Editing an antibody Fv against a bacterial acyl carrier protein

The target, acyl carrier protein: MTNEEIIEKIRTTLAEEFEVDVETIQPDAPLIETLEMDSLDFVDMVVLIEQNFGFTVNGNDFVNIKTFQDFYDFIIEHLDKPNDGMEG

The starting Fv: VH: EVQLVESGGGLVKPGGSLRLSCAASGFTFSSYLMHWVRQTPEKRLEWVATIDHLFFVAYFPDSVKGRFTISRDNAKNSLYLQMNSLRAEDTAVYYCARQYGDYSDPGIHYMDVWGQGTTVTVSS VL: DIVMTQTPLSLSVTPGQPASISCKSSQRLESVDGLDRLNWYLQKPGQSPQLLIYYASNRYSGVPDRFSGSGSGTDFTLKISRVEAEDVGVYYCMQHRRKPYTFGGGTKVEIK

Predicted starting complex, target first:
Amino acid sequence: MTNEEIIEKIRTTLAEEFEVDVETIQPDAPLIETLEMDSLDFVDMVVLIEQNFGFTVNGNDFVNIKTFQDFYDFIIEHLDKPNDGMEG
Amino acid sequence: EVQLVESGGGLVKPGGSLRLSCAASGFTFSSYLMHWVRQTPEKRLEWVATIDHLFFVAYFPDSVKGRFTISRDNAKNSLYLQMNSLRAEDTAVYYCARQYGDYSDPGIHYMDVWGQGTTVTVSS
Amino acid sequence: DIVMTQTPLSLSVTPGQPASISCKSSQRLESVDGLDRLNWYLQKPGQSPQLLIYYASNRYSGVPDRFSGSGSGTDFTLKISRVEAEDVGVYYCMQHRRKPYTFGGGTKVEIK
Repeated sequence: MTNEEIIEKIRTTLAEEFEVDVETIQPDAPLIETLEMDSLDFVDMVVLIEQNFGFTVNGNDFVNIKTFQDFYDFIIEHLDKPNDGMEG
Repeated sequence: EVQLVESGGGLVKPGGSLRLSCAASGFTFSSYLMHWVRQTPEKRLEWVATIDHLFFVAYFPDSVKGRFTISRDNAKNSLYLQMNSLRAEDTAVYYCARQYGDYSDPGIHYMDVWGQGTTVTVSS
Repeated sequence: DIVMTQTPLSLSVTPGQPASISCKSSQRLESVDGLDRLNWYLQKPGQSPQLLIYYASNRYSGVPDRFSGSGSGTDFTLKISRVEAEDVGVYYCMQHRRKPYTFGGGTKVEIK
């Protein structure tokens, strides 16, 4: 998948799961506020990432992700790495 | 051991304000997402507010959005509900409730501990 | 908003007999992990609500095994295999799949 295809897959998946207008999901928009997430919604995000991209992360990985661009960068960087599922 | 104790309820006229407090003990308060839930005179339970423990983001149903504010003071193990522009339909017993959920354990969260409640009556 | 409909509104049960309470939601309650975000609470007379069942079918710590939850998607059931005097009160289902979180209207259980 190209980076553009990855980003569009993320945008549509998040819009569907969190029931928000996909047009509100812009690169510089704040992730938590736009999706109306609380700290427990990171649970569902971890599951979504595993289902759609096949790698495992923990909820603490999201503490430093502020915008959707930060999230895209996180996903793309993780897909470029060899196996990193050893972290808890 | 785990306890939540609400206070600050009373009689208030429509348009008035009240601040409710919830004192927590017996657990690490700062590690838990907290809610306010109210029970109407008709015994219906209504969720009123949530504040999480990491981002301090707050959520409300449309019925109270813009009138109620939720806050917490982790140093004092205390949860607060500021209620402004009170209406007759806000008359209820108000409970604070703890949401069990380890933020690193995604499959398990639920409201497990409720306080005894504090009564708010809004009438002329 | 997800509407939670409980039936019956009240139940009179002979001690030692079973009881069954239905809860139906206007939307599916399973999340991406496949687990239903449905809890059951009991409010005994003069007390605050207490958790009985979480995620549709899991008994909370200390809850007797005569209580069981079942169902999925939009249709859920709480069963009490043998009703005892301490089981009287109002039973509520609650969904936490989507904000605003909503409760059923309650089912009053009493001994006849």

The site is largely helical and acidic: target residues E17, E19, D38, D41 and D44 accompany the hydrophobic L40, F42, V47 and L48. Binder residues always carry VH or VL, and unprefixed residues are the target's. Numbering is sequential along each chain.

All structures and outcomes here are computed predictions, untested by experiment. Each mutant is built on the best design so far, the incumbent, and compared with it.

1. Is binding diminished by G to F at VH position 107 with K to N at VL position 99? The CDR-H3 glycine grazes V43, and the CDR-L3 lysine forms salt bridges with D38 and D41. Prediction: yes, diminished. No reliable pose emerges. Losing a positive charge beside two aspartates may hurt, but so may the added bulk.

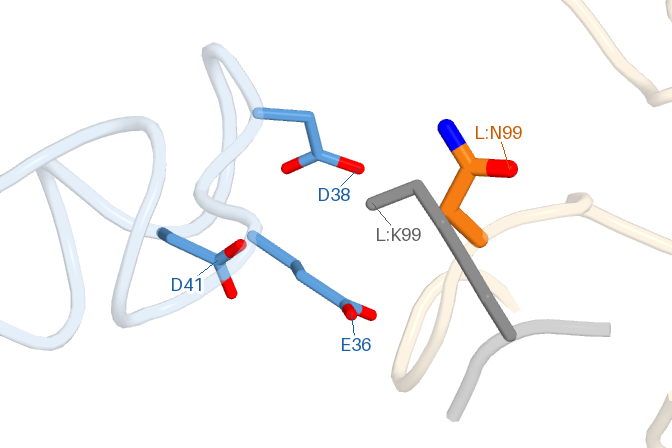
K to N at VL position 99 beside E36, D38 and D41, with the old side chain gray, the new orange and the target's residues blue. Throughout, dashed lines are the polar contacts of just the one model drawn; a bond that most other predictions lack is treated as absent in the text.

2. Are Q to H at VH position 99 and P to Y at VH position 106 bad news for binding? Both lie in CDR-H3, where the glutamine rests on L40 and the proline brushes V43. Prediction: no, good news; binding rises, and this becomes the incumbent. The histidine keeps L40, the tyrosine finds no steady partner, and VL K99 loses its bridge to D41. These contacts do not explain the gain.

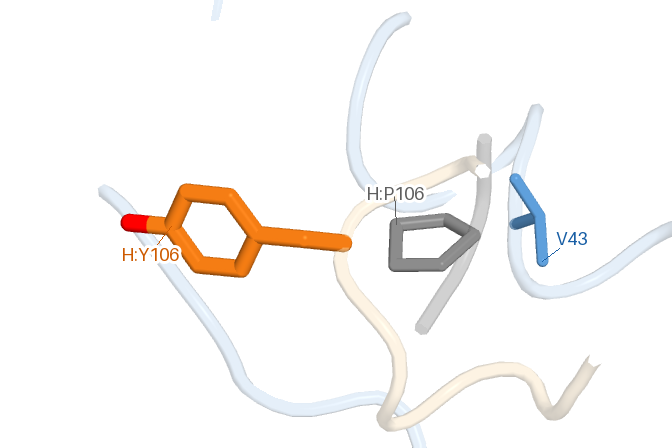
P to Y at VH position 106, shown with V43.

3. Do H to Q at VH position 109 and V to I at VL position 32 make a better binder? The CDR-H3 histidine touches L40 and V43. The CDR-L1 valine nestles against E17, D44, V47 and L48, its backbone hydrogen-bonded to Q51. Prediction: no, about the same, so the incumbent stays. The glutamine hydrogen-bonds to D44 and the L40 backbone, while the isoleucine keeps only E17 and L48. Gains and losses may cancel.

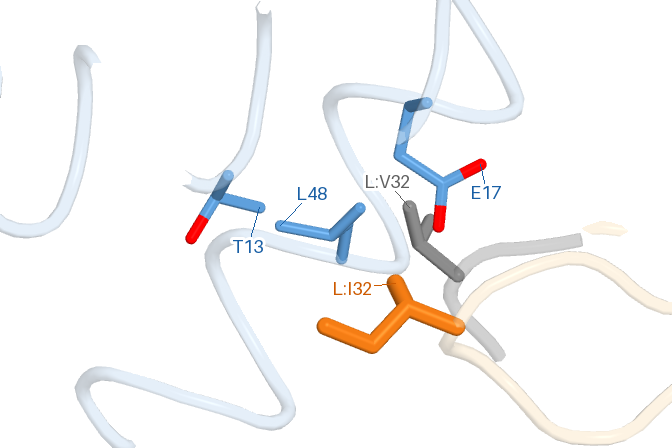
V to I at VL position 32 near T13, E17 and L48, with the old binder laid onto the new pose.

4. Does V to P at VL position 32, the same valine against E17, D44, V47 and L48, impair binding? Prediction: no, it improves binding, and the edit is kept. Proline preserves those contacts and the backbone bond to Q51. Its ring may hold the loop in a shape that already fits.

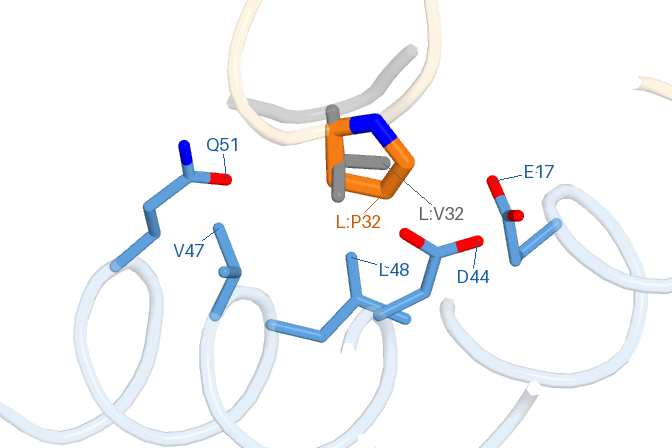
V to P at VL position 32 among E17, D44, V47, L48 and Q51.

5. Does binding get worse or better with L to R at VH position 33? This CDR-H1 leucine lies against D38 and L40. Prediction: much worse, most likely. The binder cannot be placed with confidence. Even on an acidic target, a long charged side chain probably fits poorly against L40.

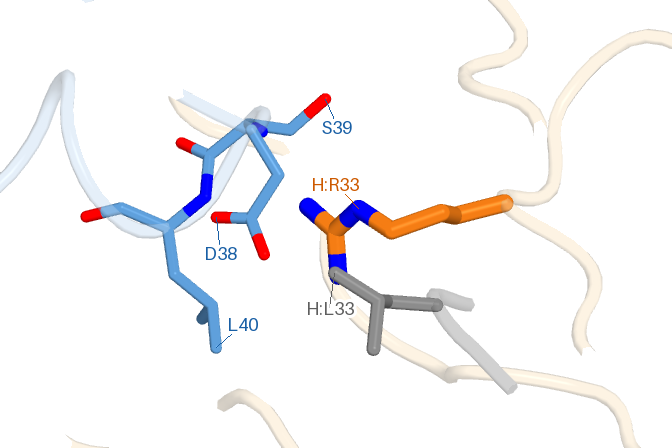
L to R at VH position 33 near D38, S39 and L40.

6. Where does a mutant with Y to T at VH position 103 and R to Y at VL position 97 stand on binding? The CDR-H3 tyrosine touches S39, F42 and G59, and the CDR-L3 arginine pairs with E17. Prediction: far behind the incumbent. Its pose is uncertain. Losing either the aromatic packing or the salt bridge could be responsible.

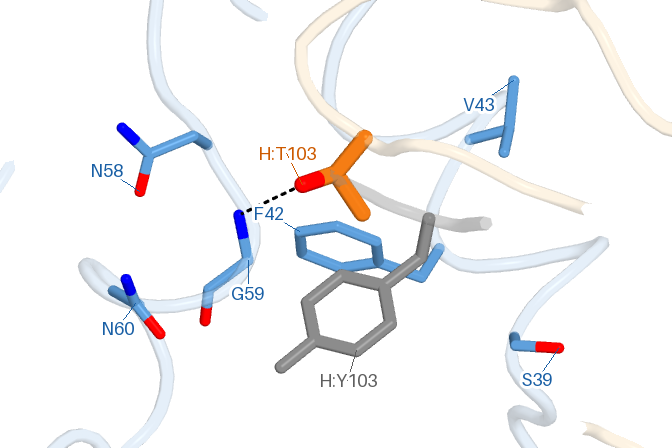
Y to T at VH position 103 near S39, F42 and G59.

7. Is binding diminished by Y to D at VH position 59? This CDR-H2 tyrosine lies along E36, M37 and D38 and hydrogen-bonds to the M37 backbone. Prediction: yes, greatly. The aspartate gives up those contacts and sits close to D38, probably trading a snug fit for charge repulsion.

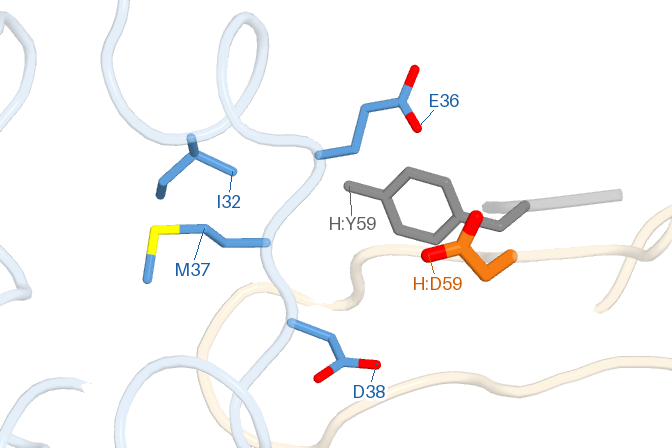
Y to D at VH position 59 beside E36, M37 and D38.

8. Is K to H at VL position 99, the lysine bridging to D38, bad news for binding? Prediction: yes, binding suffers badly. The histidine makes a hydrogen bond to D38 instead. Since histidine is mostly neutral, this suggests that the position needs a full positive charge, perhaps with lysine's reach.

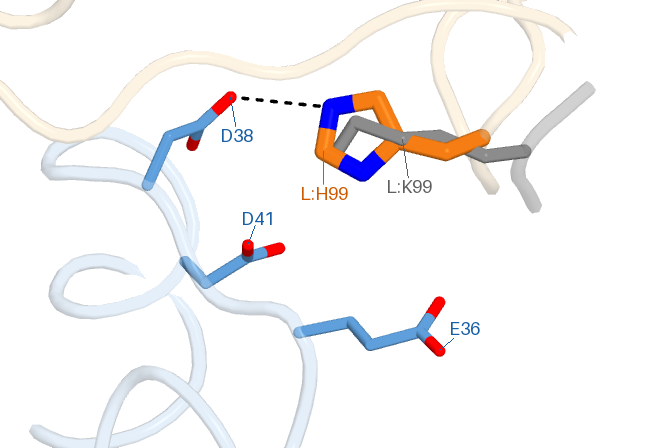
K to H at VL position 99 near E36, D38 and D41.

9. Do Y to H at VH position 106 and H to M at VH position 109 make a better binder? In the current incumbent, the tyrosine rests on V46, E50 and T56 and hydrogen-bonds to E50, while VH H109 touches L40. Prediction: no, a worse one. The methionine covers L40 and V43, but VH H106 only skims the surface. The lost tyrosine contacts are a plausible cause, though neither edit is isolated.

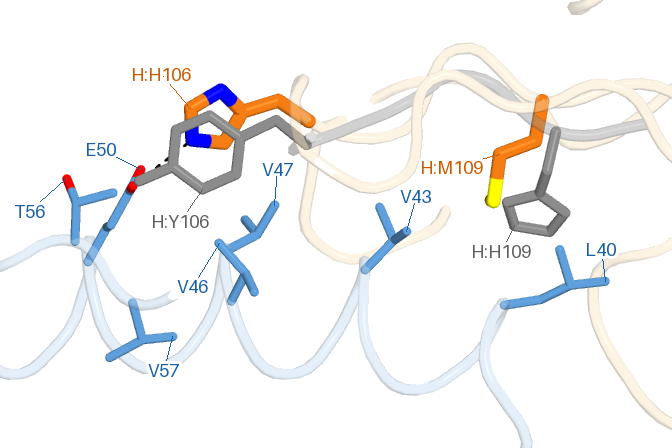
Y to H at VH position 106 and H to M at VH position 109, with L40, V43, V46 and E50.

10. Do D to N at VH position 52 and F to Y at VH position 55 impair binding? In CDR-H2, the aspartate touches D38 and hydrogen-bonds to the S39 backbone, while the phenylalanine meets I32, S39 and F42. Prediction: yes, severely. No convincing complex forms. Both edits are conservative, so this patch may tolerate little change in polarity.

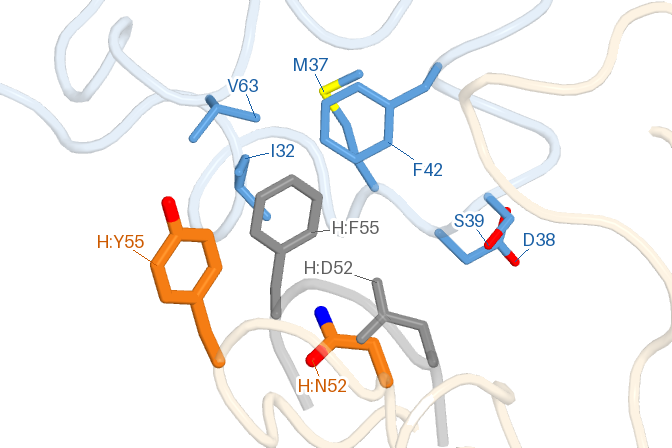
D to N at VH position 52 and F to Y at VH position 55, with I32, D38, S39 and F42.

11. Does binding get worse or better with S to V at VL position 31 and R to L at VL position 98? The CDR-L1 serine grazes D44. The CDR-L3 arginine bridges to E19 and hydrogen-bonds to the E17 backbone. Prediction: most likely far worse. The pose is unresolved. Leucine cannot make arginine's polar contacts, although the valine may also contribute.

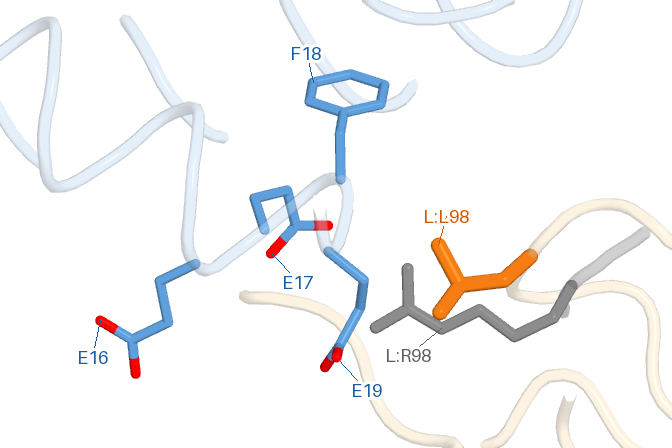
R to L at VL position 98 near E17 and E19.

12. Where does S to H at VL position 31, the serine just within reach of D44, leave binding? Prediction: far behind the incumbent. There is no dependable pose to inspect. So faint a contact hardly explains the drop, but a ring may not fit here.

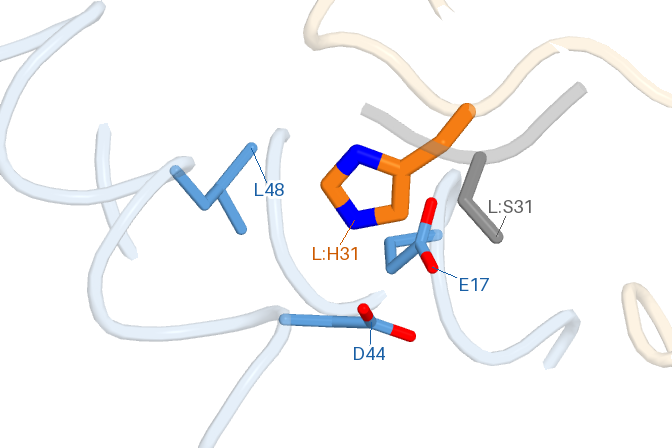
S to H at VL position 31 near E17, D44 and L48.

13. Is binding diminished by Y to L at VH position 103 with K to Y at VL position 99? The old tyrosine contacts S39, F42 and G59, and the lysine pairs with D38. Prediction: yes, sharply. The binder finds no clear seat. The lost charge fits the pattern of mutant 8, and removing the VH ring may add to the cost.

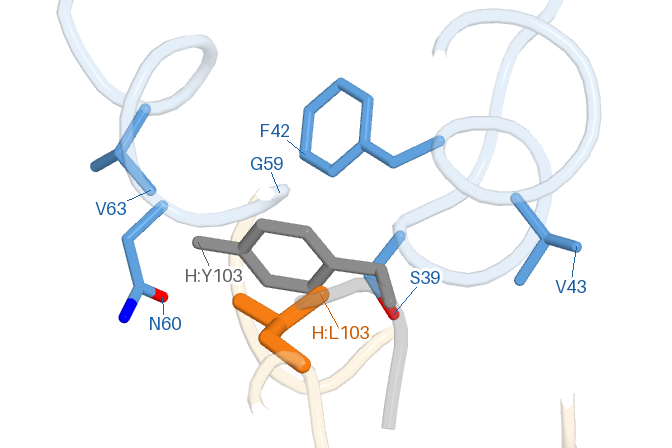
Y to L at VH position 103 near S39, F42 and G59.

14. Are Y to P at VH position 106 and D to N at VL position 33 bad news for binding? The tyrosine holds V46, E50 and T56, while the CDR-L1 aspartate touches V47 near the like-charged D44. Prediction: yes, binding suffers. The proline keeps only V46, and the asparagine keeps V47. Any relief from repulsion seems too small to compensate.

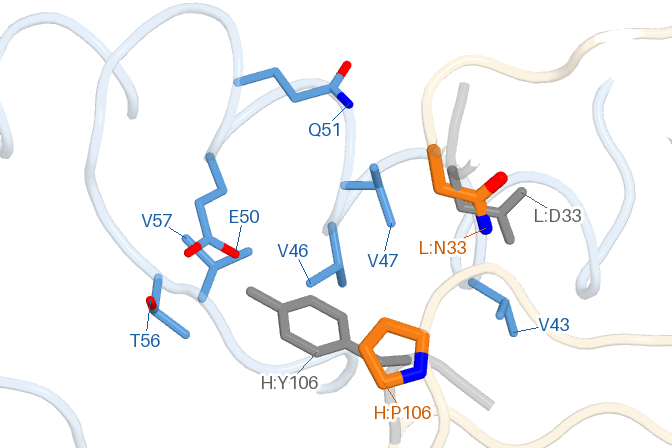
Y to P at VH position 106 and D to N at VL position 33, with V46, V47, E50 and T56.

15. Does Y to P at VH position 106 alone make a better binder? This is again the tyrosine on V46, E50 and T56. Prediction: no, a worse one. The proline touches just V46, and VL P32 slips off D44 and V47, though CDR-H3 gains hydrogen bonds elsewhere. This reversal isolates the tyrosine's contribution, which probably comes from its reach and its hydroxyl.

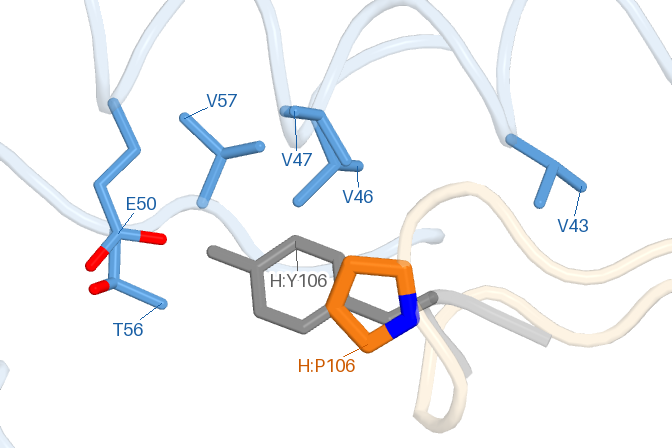
Y to P at VH position 106 near V46, E50 and T56.

16. Do L to F at VH position 54 and K to R at VL position 99 impair binding? The CDR-H2 leucine rests on S39, and the lysine bridges to D38. Prediction: no, they improve binding, giving a new incumbent. The phenylalanine only brushes S39, while the arginine bridges to both D38 and D41 and hydrogen-bonds to the E36 backbone. Its broad charged group offers a plausible explanation, but neither edit is tested alone.

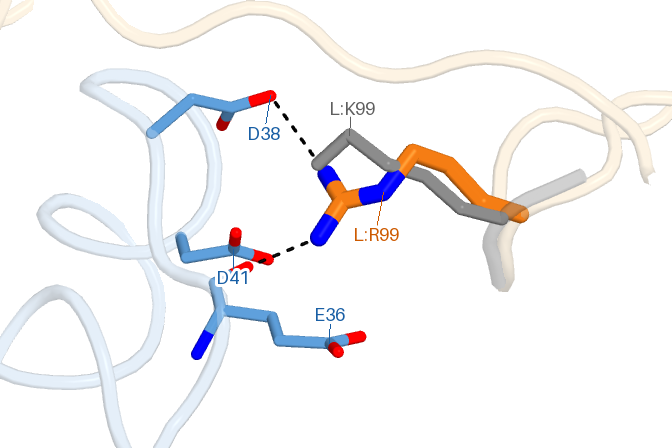
K to R at VL position 99 near E36, D38 and D41.

17. Does binding get worse or better with Y to V at VH position 59 and H to V at VH position 99? The tyrosine hydrogen-bonds to the backbones of E36 and M37, and the histidine leans on L40. Prediction: much worse, most likely. No trustworthy pose appears. Valine is probably too short to replace these contacts, and its side chain cannot hydrogen-bond.

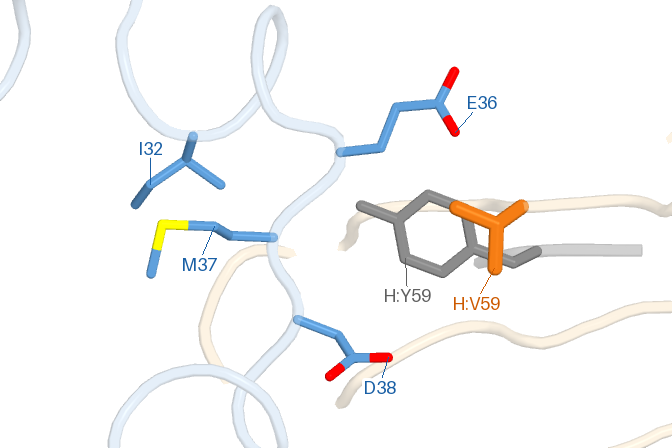
Y to V at VH position 59 near E36, M37 and D38.

The best design overall is mutant 16: VH: EVQLVESGGGLVKPGGSLRLSCAASGFTFSSYLMHWVRQTPEKRLEWVATIDHFFFVAYFPDSVKGRFTISRDNAKNSLYLQMNSLRAEDTAVYYCARHYGDYSDYGIHYMDVWGQGTTVTVSS VL: DIVMTQTPLSLSVTPGQPASISCKSSQRLESPDGLDRLNWYLQKPGQSPQLLIYYASNRYSGVPDRFSGSGSGTDFTLKISRVEAEDVGVYYCMQHRRRPYTFGGGTKVEIK

It carries VH F54, VH H99, VH Y106, VL P32 and VL R99. It is predicted to bind far better than the starting Fv, with moderate confidence in the interface.

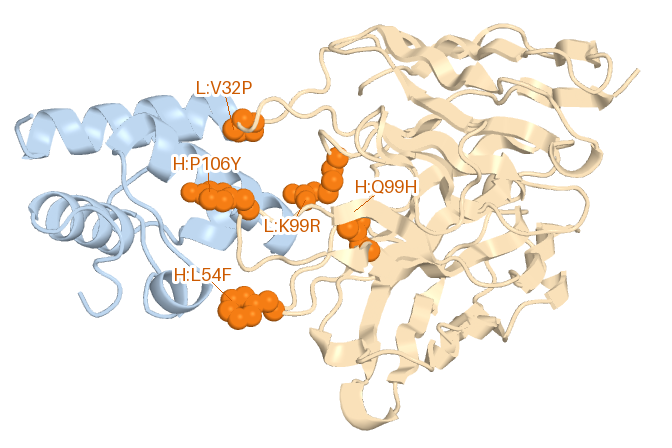
The final complex, with the target pale blue, the binder pale orange and side chains that differ from the start as orange spheres.

For this target, the predictions favor positive charge from VL aimed at specific acids: VL R37 at D44, VL R97 at E17, VL R98 at E19, and VL R99 at D38 and D41. The evidence is strongest at VL position 99, while VL R37 is never edited. Nearby, they favor proline at VL position 32, against V47 and L48, and a small serine at VL position 31.

From VH, they favor packing and hydrogen bonds. VH L33, VH H99 and VH H109 surround L40, VH D52 and VH F55 meet S39, and VH Y59 bonds to the E36 and M37 backbone. Tyrosine is also preferred at VH position 106, and perhaps at VH position 103, although neither makes a steady contact in the final model.

The predictions argue against charge at VH position 33, an acid at VH position 59, bulk at VL position 31 and a neutral residue at VL position 99. Positive charge appears to help where it meets a carboxylate without displacing hydrophobic packing.